Changes to a minibinder against a Jannaschia aquimarina leucine-rich repeat protein

The target was a protein with two leucine-rich repeats from Jannaschia aquimarina.

Target sequence: MATYRQMTNPIQRELEWARQLDQSEKLERERRISEERAPETGARTEALRRINEAQSSNAQRIDLSGLRIDRIPSEIADLKRVLTVDLSGTQVKDLAPIAGMKALRSLNLRDTPVADLTPLADLHDLELLSLDGTSVLDITDIKI

Starting binder sequence: QKKKYLRIILKANPEIEENLDKIAEKFAEKGYLLLFRFSGDHITIFIFPEENEDYFEKFVKEMEKNKSKDDRIEIVIRRKR

Structure prediction before any mutation:
């Protein structure tokens, strides 16, 4: 889709973008609930399939939400054009695999058992971090 | 391409609420400008680099103009020493 953006007020554009991201996260949560009812066999294999597809299509978003995985596949770091990672509703704890994704702008960790955010310390382009439903108590290790 | 701010979405709970002043002070000591938005049982923390102060001020004005009546906005500004 080709979208022509006529910007009249940068602040209004940023607020509109934030509202669009919030709506996108709501729709993703509804989809995640549906996927949580699916069989969990092969969840890691499906995660790898999605990563491979995202790489071959040069996707800007990788959606692993709702997959019953407890580890992020290290192959996610190969996704050079990805700006958005959705891990909501997964069982991941260790964020080390995404620590090198310096271009990342949006990370959804909603409803995951994540507690340690130190792998995110150097993701200076990060604009949105969703932590509702996590065990995170301290965000001051994030450097922006 | 430099970002304008980081938005962090949290669910309110007693432990987070106990730490909000500490979070605000630590980021302010690093030169960041902070805005807390309390909406329902969620807290959104907006963190702006100090060099974006003009953008921050306009953002706060638009947020106040557009917030729901049940939302509460807190601004944390601390000058570097």
């Amino acid at each position: 889709m080709a979208t022509y953006r006529q910007m009249t007020n940068p602040i209004q554009r940023e607020l509109e973008w934030a509202r669009q991201l919030d709506q996108s996260e709501k729709l993703e949560r509804e989809r995640r609930i549906s996927e949580e009812r699916a069989p969990e066999t092969g969840a890691r294999t499906e995660a790898l399939r999605r990563i491979n597809e995202a790489q071959s299509s040069n996707a800007q978003r990788i959606d692993l939400s709702g997959l019953r995985i407890d580890r992020i596949p290290s192959e996610i770091a190969d996704l050079k054009r990805v700006l958005t990672v959705d891990l909501s509703g997964t069982q991941v704890k260790d964020l080390a695999p995404i620590a090198g994704m310096k271009a990342l702008r949006s990370l959804n960790l909603r409803d995951t058992p994540v507690a340690d955010l130190t792998p995110l310390a150097d993701l200076h382009d990060l604009e949105l971090l969703s932590l509702d439903g996590t065990s995170v108590l301290d965000i001051t290790d994030i450097k922006i | 391409q430099k970002k304008k701010y980081l938005r962090i979405i949290l669910k309110a709970n007693p432990e987070i609420e106990e730490n909000l002043d500490k979070i605000a002070e630590k980021f302010a000591e690093k030169g960041y400008l902070l805005l807390f938005r309390f909406s329902g049982d969620h807290i959104t923390i907006f963190i702006f680099p100090e060099e974006n102060e003009d953008y921050f001020e306009k953002f706060v004005k638009e947020m106040e103009k557009n917030k729901s009546k049940d939302d509460r906005i807190e601004i944390v500004i601390r000058r570097k020493r």

Every structure and effect described here was computed, and none was measured.

The first mutant, Arg7Ser in the binder's first strand, scored below the starting design, which remained the baseline. Arg7 had formed a salt bridge with target Asp22 and both hydrogen-bonded to and packed against Ala18. Serine gave these up and hydrogen-bonded to target Glu14, while keeping the backbone pairing with Glu127 and Leu129. Binder Ile8, Glu15 and Ile23 also lost packing contacts, which may have contributed.

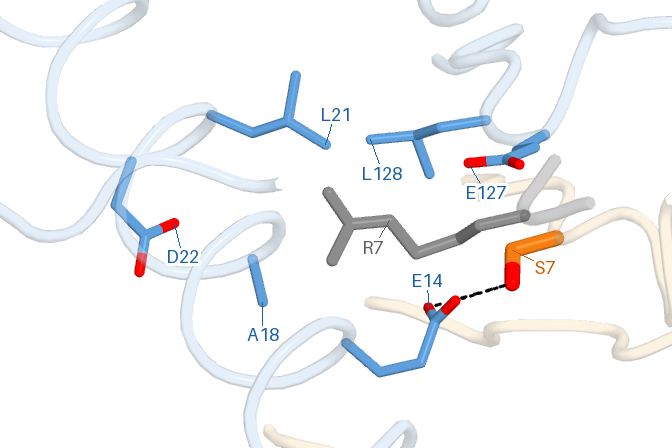
Arg7Ser near target Glu14, Ala18 and Asp22, with the old side chain gray, the new one orange and target residues blue. Throughout, dashed lines are the polar contacts of just the one model drawn; some don't hold up in repeat predictions, and the text doesn't count them.

Arg7Leu with Ile47Val was predicted to weaken binding. Leucine still packed against target Ala18 and Leu128 but could not make arginine's polar side-chain bonds. In the binder's third strand, the shorter valine lost contact with target Ile144. Either change could have been responsible.

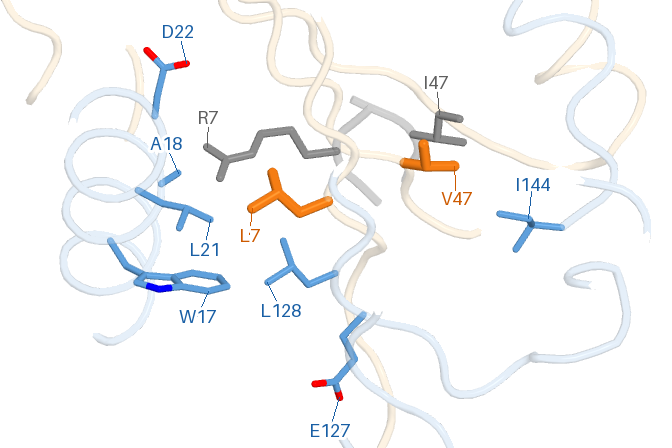
Arg7Leu and Ile47Val with target Ala18, Asp22, Leu128 and Ile144.

Lys11Asn with Ile16Met gave a predicted gain and became the baseline. At the end of the binder's first strand, asparagine kept lysine's contact with target Asp132 and added a hydrogen bond to the Gly133 backbone. In the first helix, methionine lay against target Leu137, as isoleucine had. The short amide plausibly suited the target's loop, but neither change was tested alone.

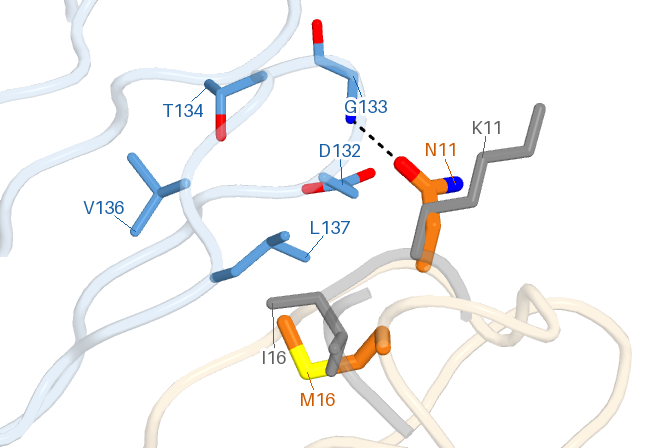
Lys11Asn and Ile16Met with target Asp132, Gly133 and Leu137.

Computed binding went down with Asn19Gln and Phe48Ala. Both amides at binder helix position 19 only grazed target Leu137. In the third strand, alanine lost phenylalanine's marginal contact with target Ile144, and binder Pro49 and Ile8 lost their packing on Ile144 and Leu129, respectively. Removing the ring may have loosened the surrounding structure, though its effect was not isolated.

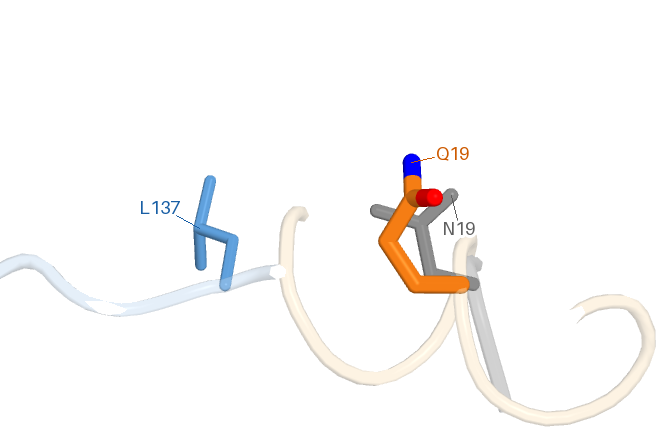
Asn19Gln beside target Leu137.

His42Val left predicted binding about the same, and the baseline was kept. Valine in the binder's third strand still packed against target Asp132 but could not reproduce histidine's hydrogen bond to it, suggesting that this bond contributed little.

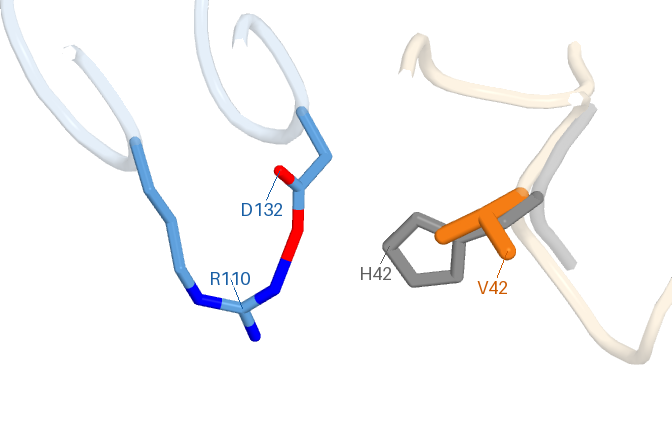
His42Val with target Arg110 and Asp132.

Arg7Ala produced a large predicted loss. The binder could not be placed reliably on the target, so new contacts could not be assessed. A methyl group could neither bond to target Asp22 nor offer much surface to Ala18 and Leu128, but the cause of so large an effect was uncertain.

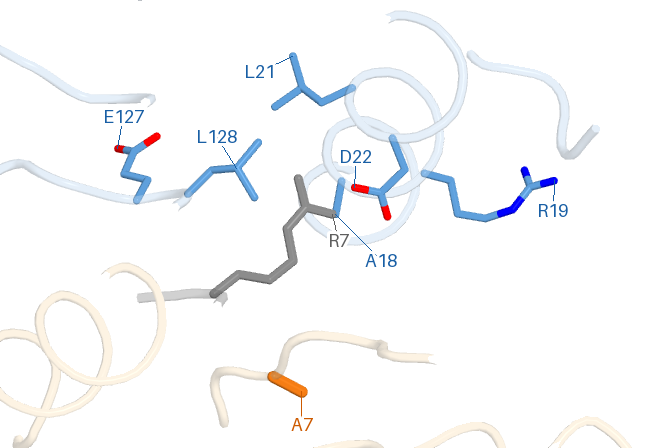
Arg7Ala overlaid on the baseline pose, near target Ala18, Asp22 and Leu128.

Phe27Tyr, in the binder's first helix, scored level with the baseline and was not retained. The ring still packed against target Ile139 and Thr140, and tyrosine added hydrogen bonds to the backbone of Ile139 and Ile142. These may only have repaid the cost of taking its hydroxyl out of water.

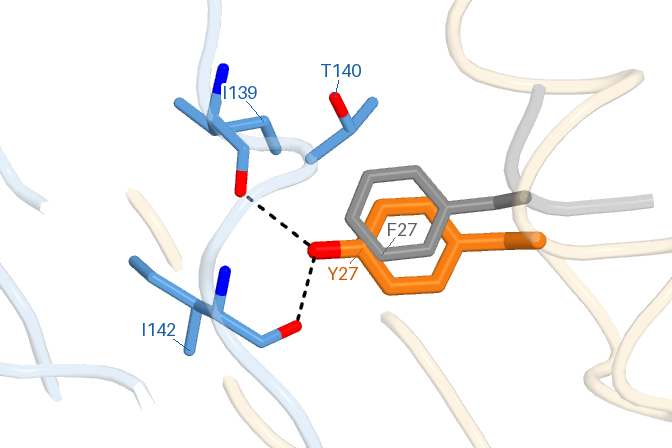
Phe27Tyr with target Ile139, Thr140 and Ile142.

Lys3Arg with Arg7His was disfavored by the calculation. In the binder's opening loop, Arg3 kept the hydrogen bonds to the backbone of target His124 and Leu126, but traded packing on Asp125 and Glu127 for packing on His124. His7 lost the bonds to target Ala18 and Asp22, and binder Leu6 came away from Leu128. The two effects could not be separated.

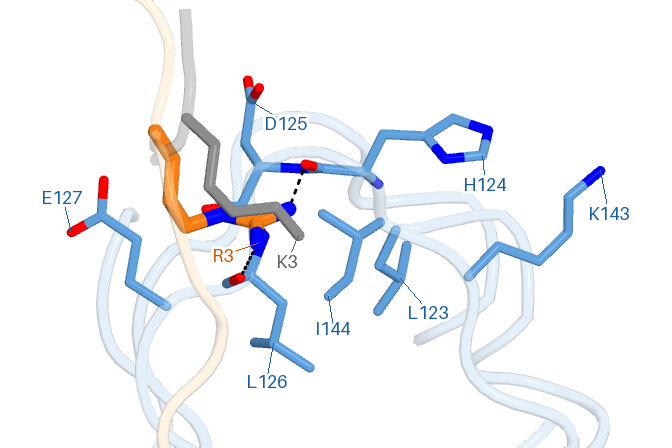
Lys3Arg with target His124, Asp125, Leu126 and Glu127.

With Asn11Leu and Asn66Ile, computed binding fell sharply, and no dependable pose emerged. Leucine's side chain could not replace the hydrogen bond from Asn11 to target Gly133, whereas Asn66, in the binder's second helix, had only brushed target Gln12 and Leu15. Position 11 was therefore the likelier cause, although both changes replaced polar groups with hydrophobic ones.

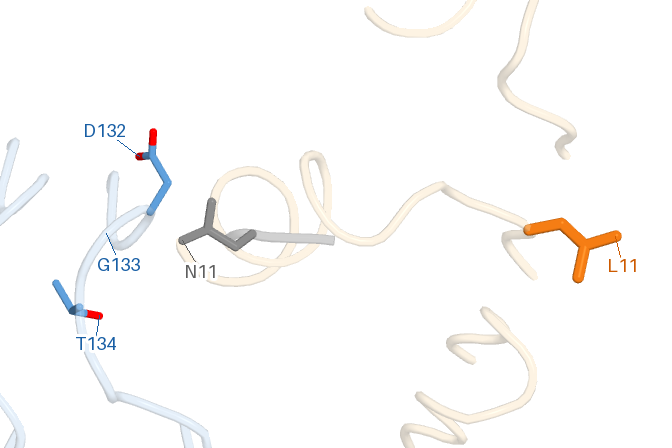
Asn11Leu overlaid on the baseline pose, near target Asp132, Gly133 and Thr134.

Ile23Phe made no clear difference to predicted binding and was set aside. Isoleucine in the binder's first helix had touched target Ile139, and the larger ring also reached Asp138 and Thr140. The pose shifted, with binder Asn19 hydrogen-bonding to the Leu137 backbone and binder Lys22 forming a salt bridge with Asp138. The site apparently tolerated bulk without rewarding it.

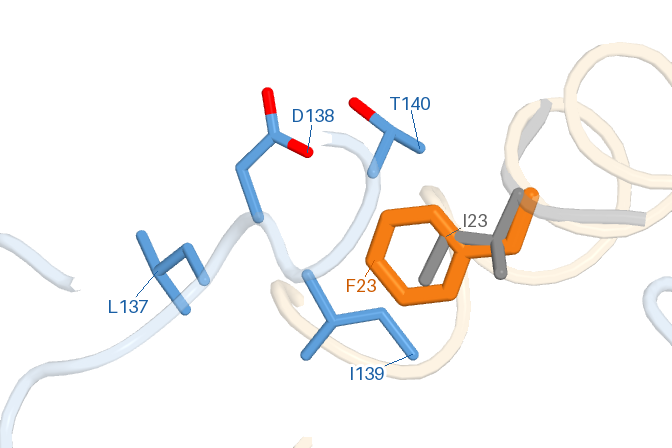
Ile23Phe with target Asp138, Ile139 and Thr140.

Arg7Ile scored far below the baseline. The binder moved, and position 7 lost all stable contact, including its backbone pairing with target Glu127 and Leu129. Binder Lys3 also lost its hold on target His124 and Leu126. Isoleucine usually suits strands, so the difficulty may have lain in fitting a branched, nonpolar group at this site.

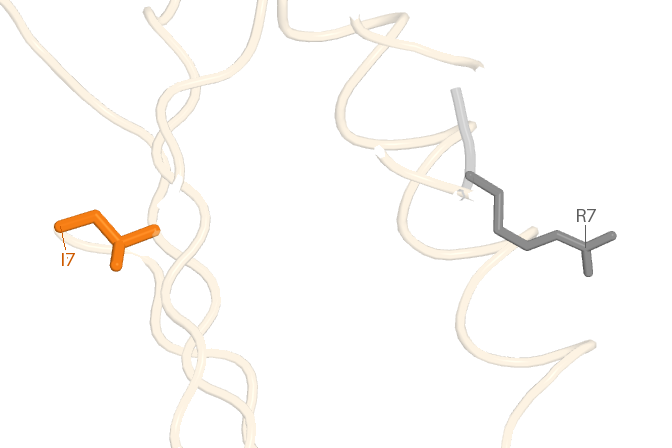
Arg7Ile, with no target residue close enough to be drawn.

Arg7Glu was predicted to strengthen binding and was carried into the baseline. Glutamate retained the backbone pairing with target Glu127 and Leu129 and the packing on Leu128, but lost the contacts with Ala18 and Asp22. Binder Lys30 also lost its hydrogen bond to target Thr140. The contacts did not explain the gain, but it showed that the salt bridge was dispensable and that its loss alone could not account for the earlier results at position 7.

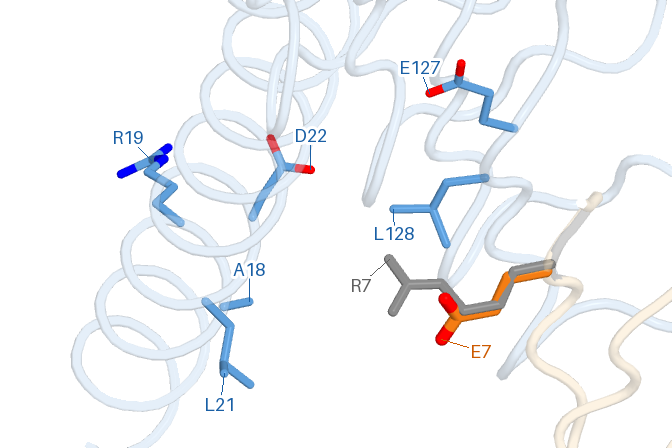
Arg7Glu with target Ala18, Arg19, Asp22 and Leu128.

Lys30Arg was neutral in the calculation, leaving the baseline in place. Lysine in the binder's first helix had made only glancing contact with target Thr140, whereas arginine hydrogen-bonded to its backbone. The pose shifted and binder Ile8 lost contact with target Leu131, possibly offsetting the new bond.

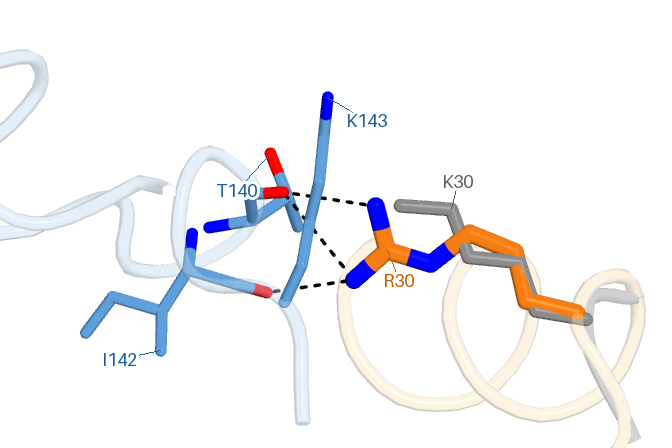
Lys30Arg with target Thr140, Ile142 and Lys143.

Combining Tyr5Arg with Lys30Arg also left computed binding essentially unchanged. Like tyrosine, Arg5 in the binder's opening loop only skimmed target Leu126 and Glu127, and it also brushed Ile144. Arg30 bonded to the backbone of target Thr140 and Ile142. In the shifted pose, binder Ala12 and Ile77 met target Trp17 and Gln6, while binder Lys3 left Glu127. Extra bonds from position 30 again brought no evident benefit.

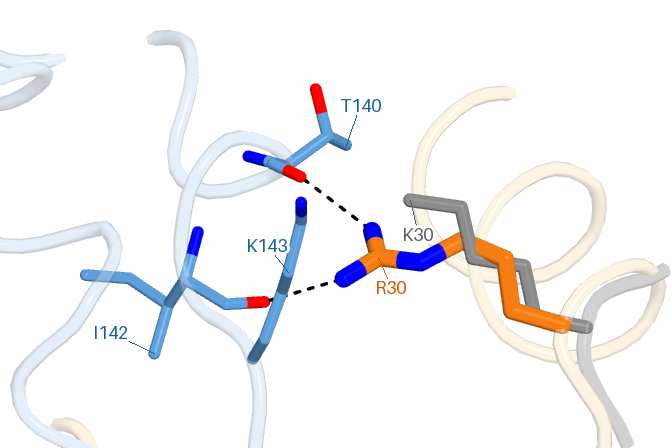
Lys30Arg with target Thr140, Ile142 and Lys143.

Tyr5Arg with Lys22Arg was neither favored nor disfavored by the calculation. Position 5 remained peripheral. In the binder's first helix, Arg22 formed a salt bridge with target Asp138 where lysine had made no lasting contact, while binder Leu6 lost its packing on Leu128. An exposed salt bridge competes with water, which may have limited its value.

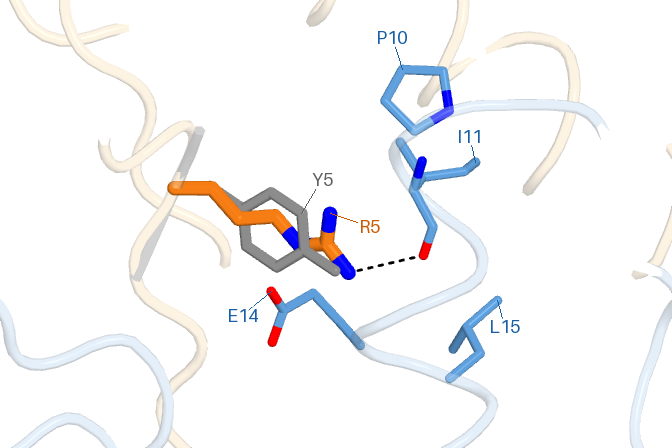
Tyr5Arg with target Pro10, Ile11, Glu14 and Leu15.

Val76Pro scored about the same as the baseline. Neither residue at this binder loop position made stable contact with the target, consistent with the lack of effect, although the pose moved and binder Lys30 regained its hydrogen bond to target Thr140.

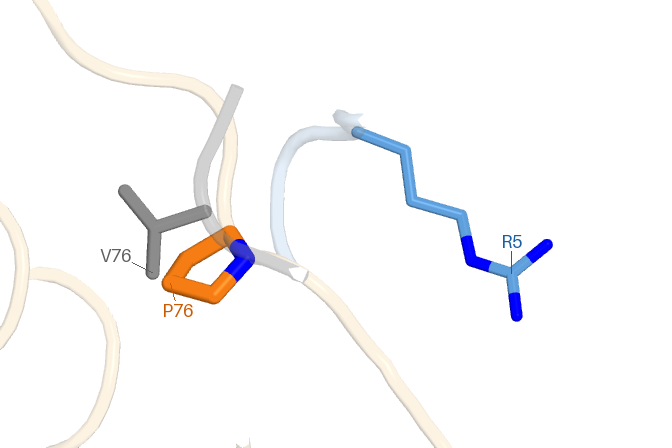
Val76Pro with target Arg5.

For Tyr5Arg with Ile73Leu, the calculation showed no clear change, and the baseline stood. Arg5 again made only slight contact with target Leu126 and Glu127, and position 73 in the binder's fourth strand had no steady partner on the target with either side chain. The pose shifted and binder Leu6 lost contact with target Leu128, apparently at little cost.

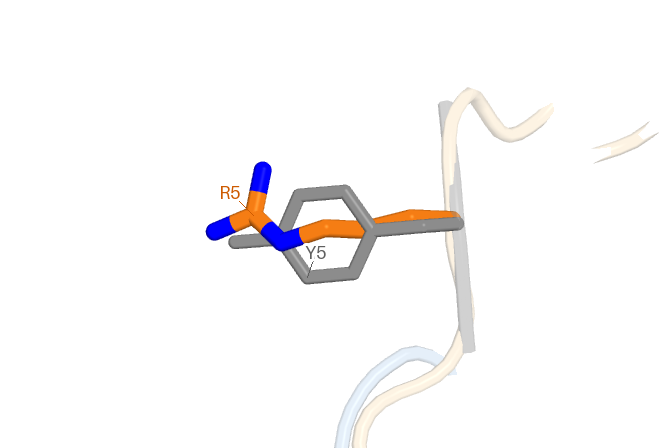
Tyr5Arg, with no target residue close enough to be drawn.

Ile9Val with Leu10Phe, both in the binder's first strand, gave a predicted loss. Valine kept the backbone bonds to target Leu129, Leu131 and Asp132 but lost isoleucine's packing on Leu128 and Asp132. Phenylalanine stayed against target Leu131 and also reached Ile139, and the pose shifted. Lost packing at position 9 or crowding at position 10 could have explained the result.

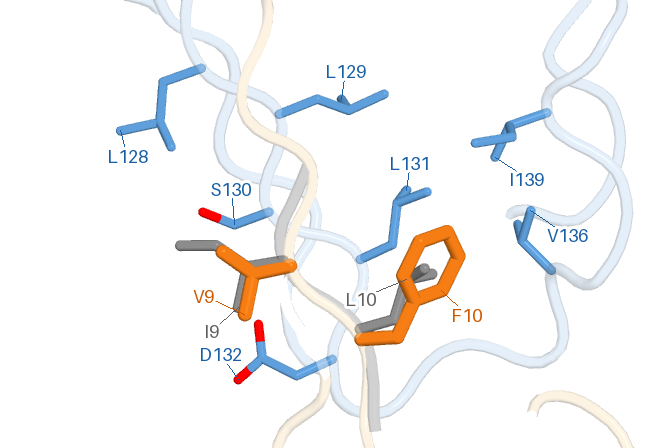
Ile9Val and Leu10Phe with target Leu128, Leu131, Asp132 and Ile139.

The best design overall carried Arg7Glu, Lys11Asn and Ile16Met. It scored far above the starting design, and its interface was predicted with confidence.

Final binder sequence: QKKKYLEIILNANPEMEENLDKIAEKFAEKGYLLLFRFSGDHITIFIFPEENEDYFEKFVKEMEKNKSKDDRIEIVIRRKR

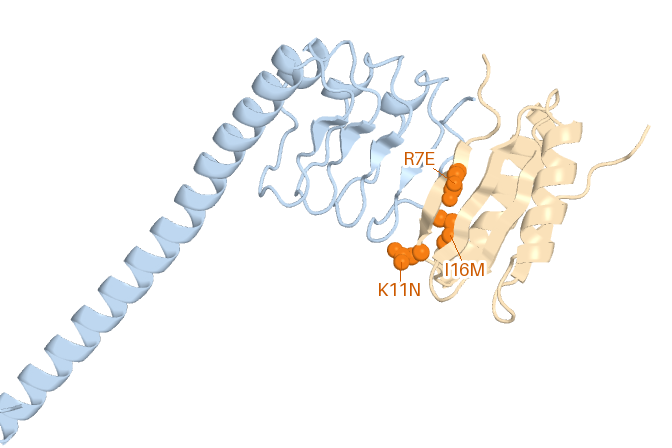
The final complex, with the target pale blue, the binder pale orange and the changed side chains as orange spheres.

For this target, the predictions favored a binder strand whose positions 7 and 9 paired with the backbone of target residues 127 to 132. Binder Leu6, Ile8, Ile9 and Leu10 supplied aliphatic packing against target Leu126, Leu128, Leu129, Leu131 and Ile139. Lys3 bonded to the target backbone at one end of this strand and Asn11 at the other, the latter favored together with Met16 against Leu137. Binder Ile23 and Phe27 covered target Ile139, with tolerance for other aromatic side chains, while Tyr32, Ile47 and Pro49 held target Ile144.

Position 7 did best with a long, charged side chain, glutamate above arginine. The predictions argued against serine and especially alanine or isoleucine there, and against leucine or histidine within double mutants. Double mutants that shortened binder Ile9, Ile47 or Phe48, or made position 11 hydrophobic, were also disfavored. Additional polar bonds to the target's loop from Asp138 to Ile142 offered no predicted advantage.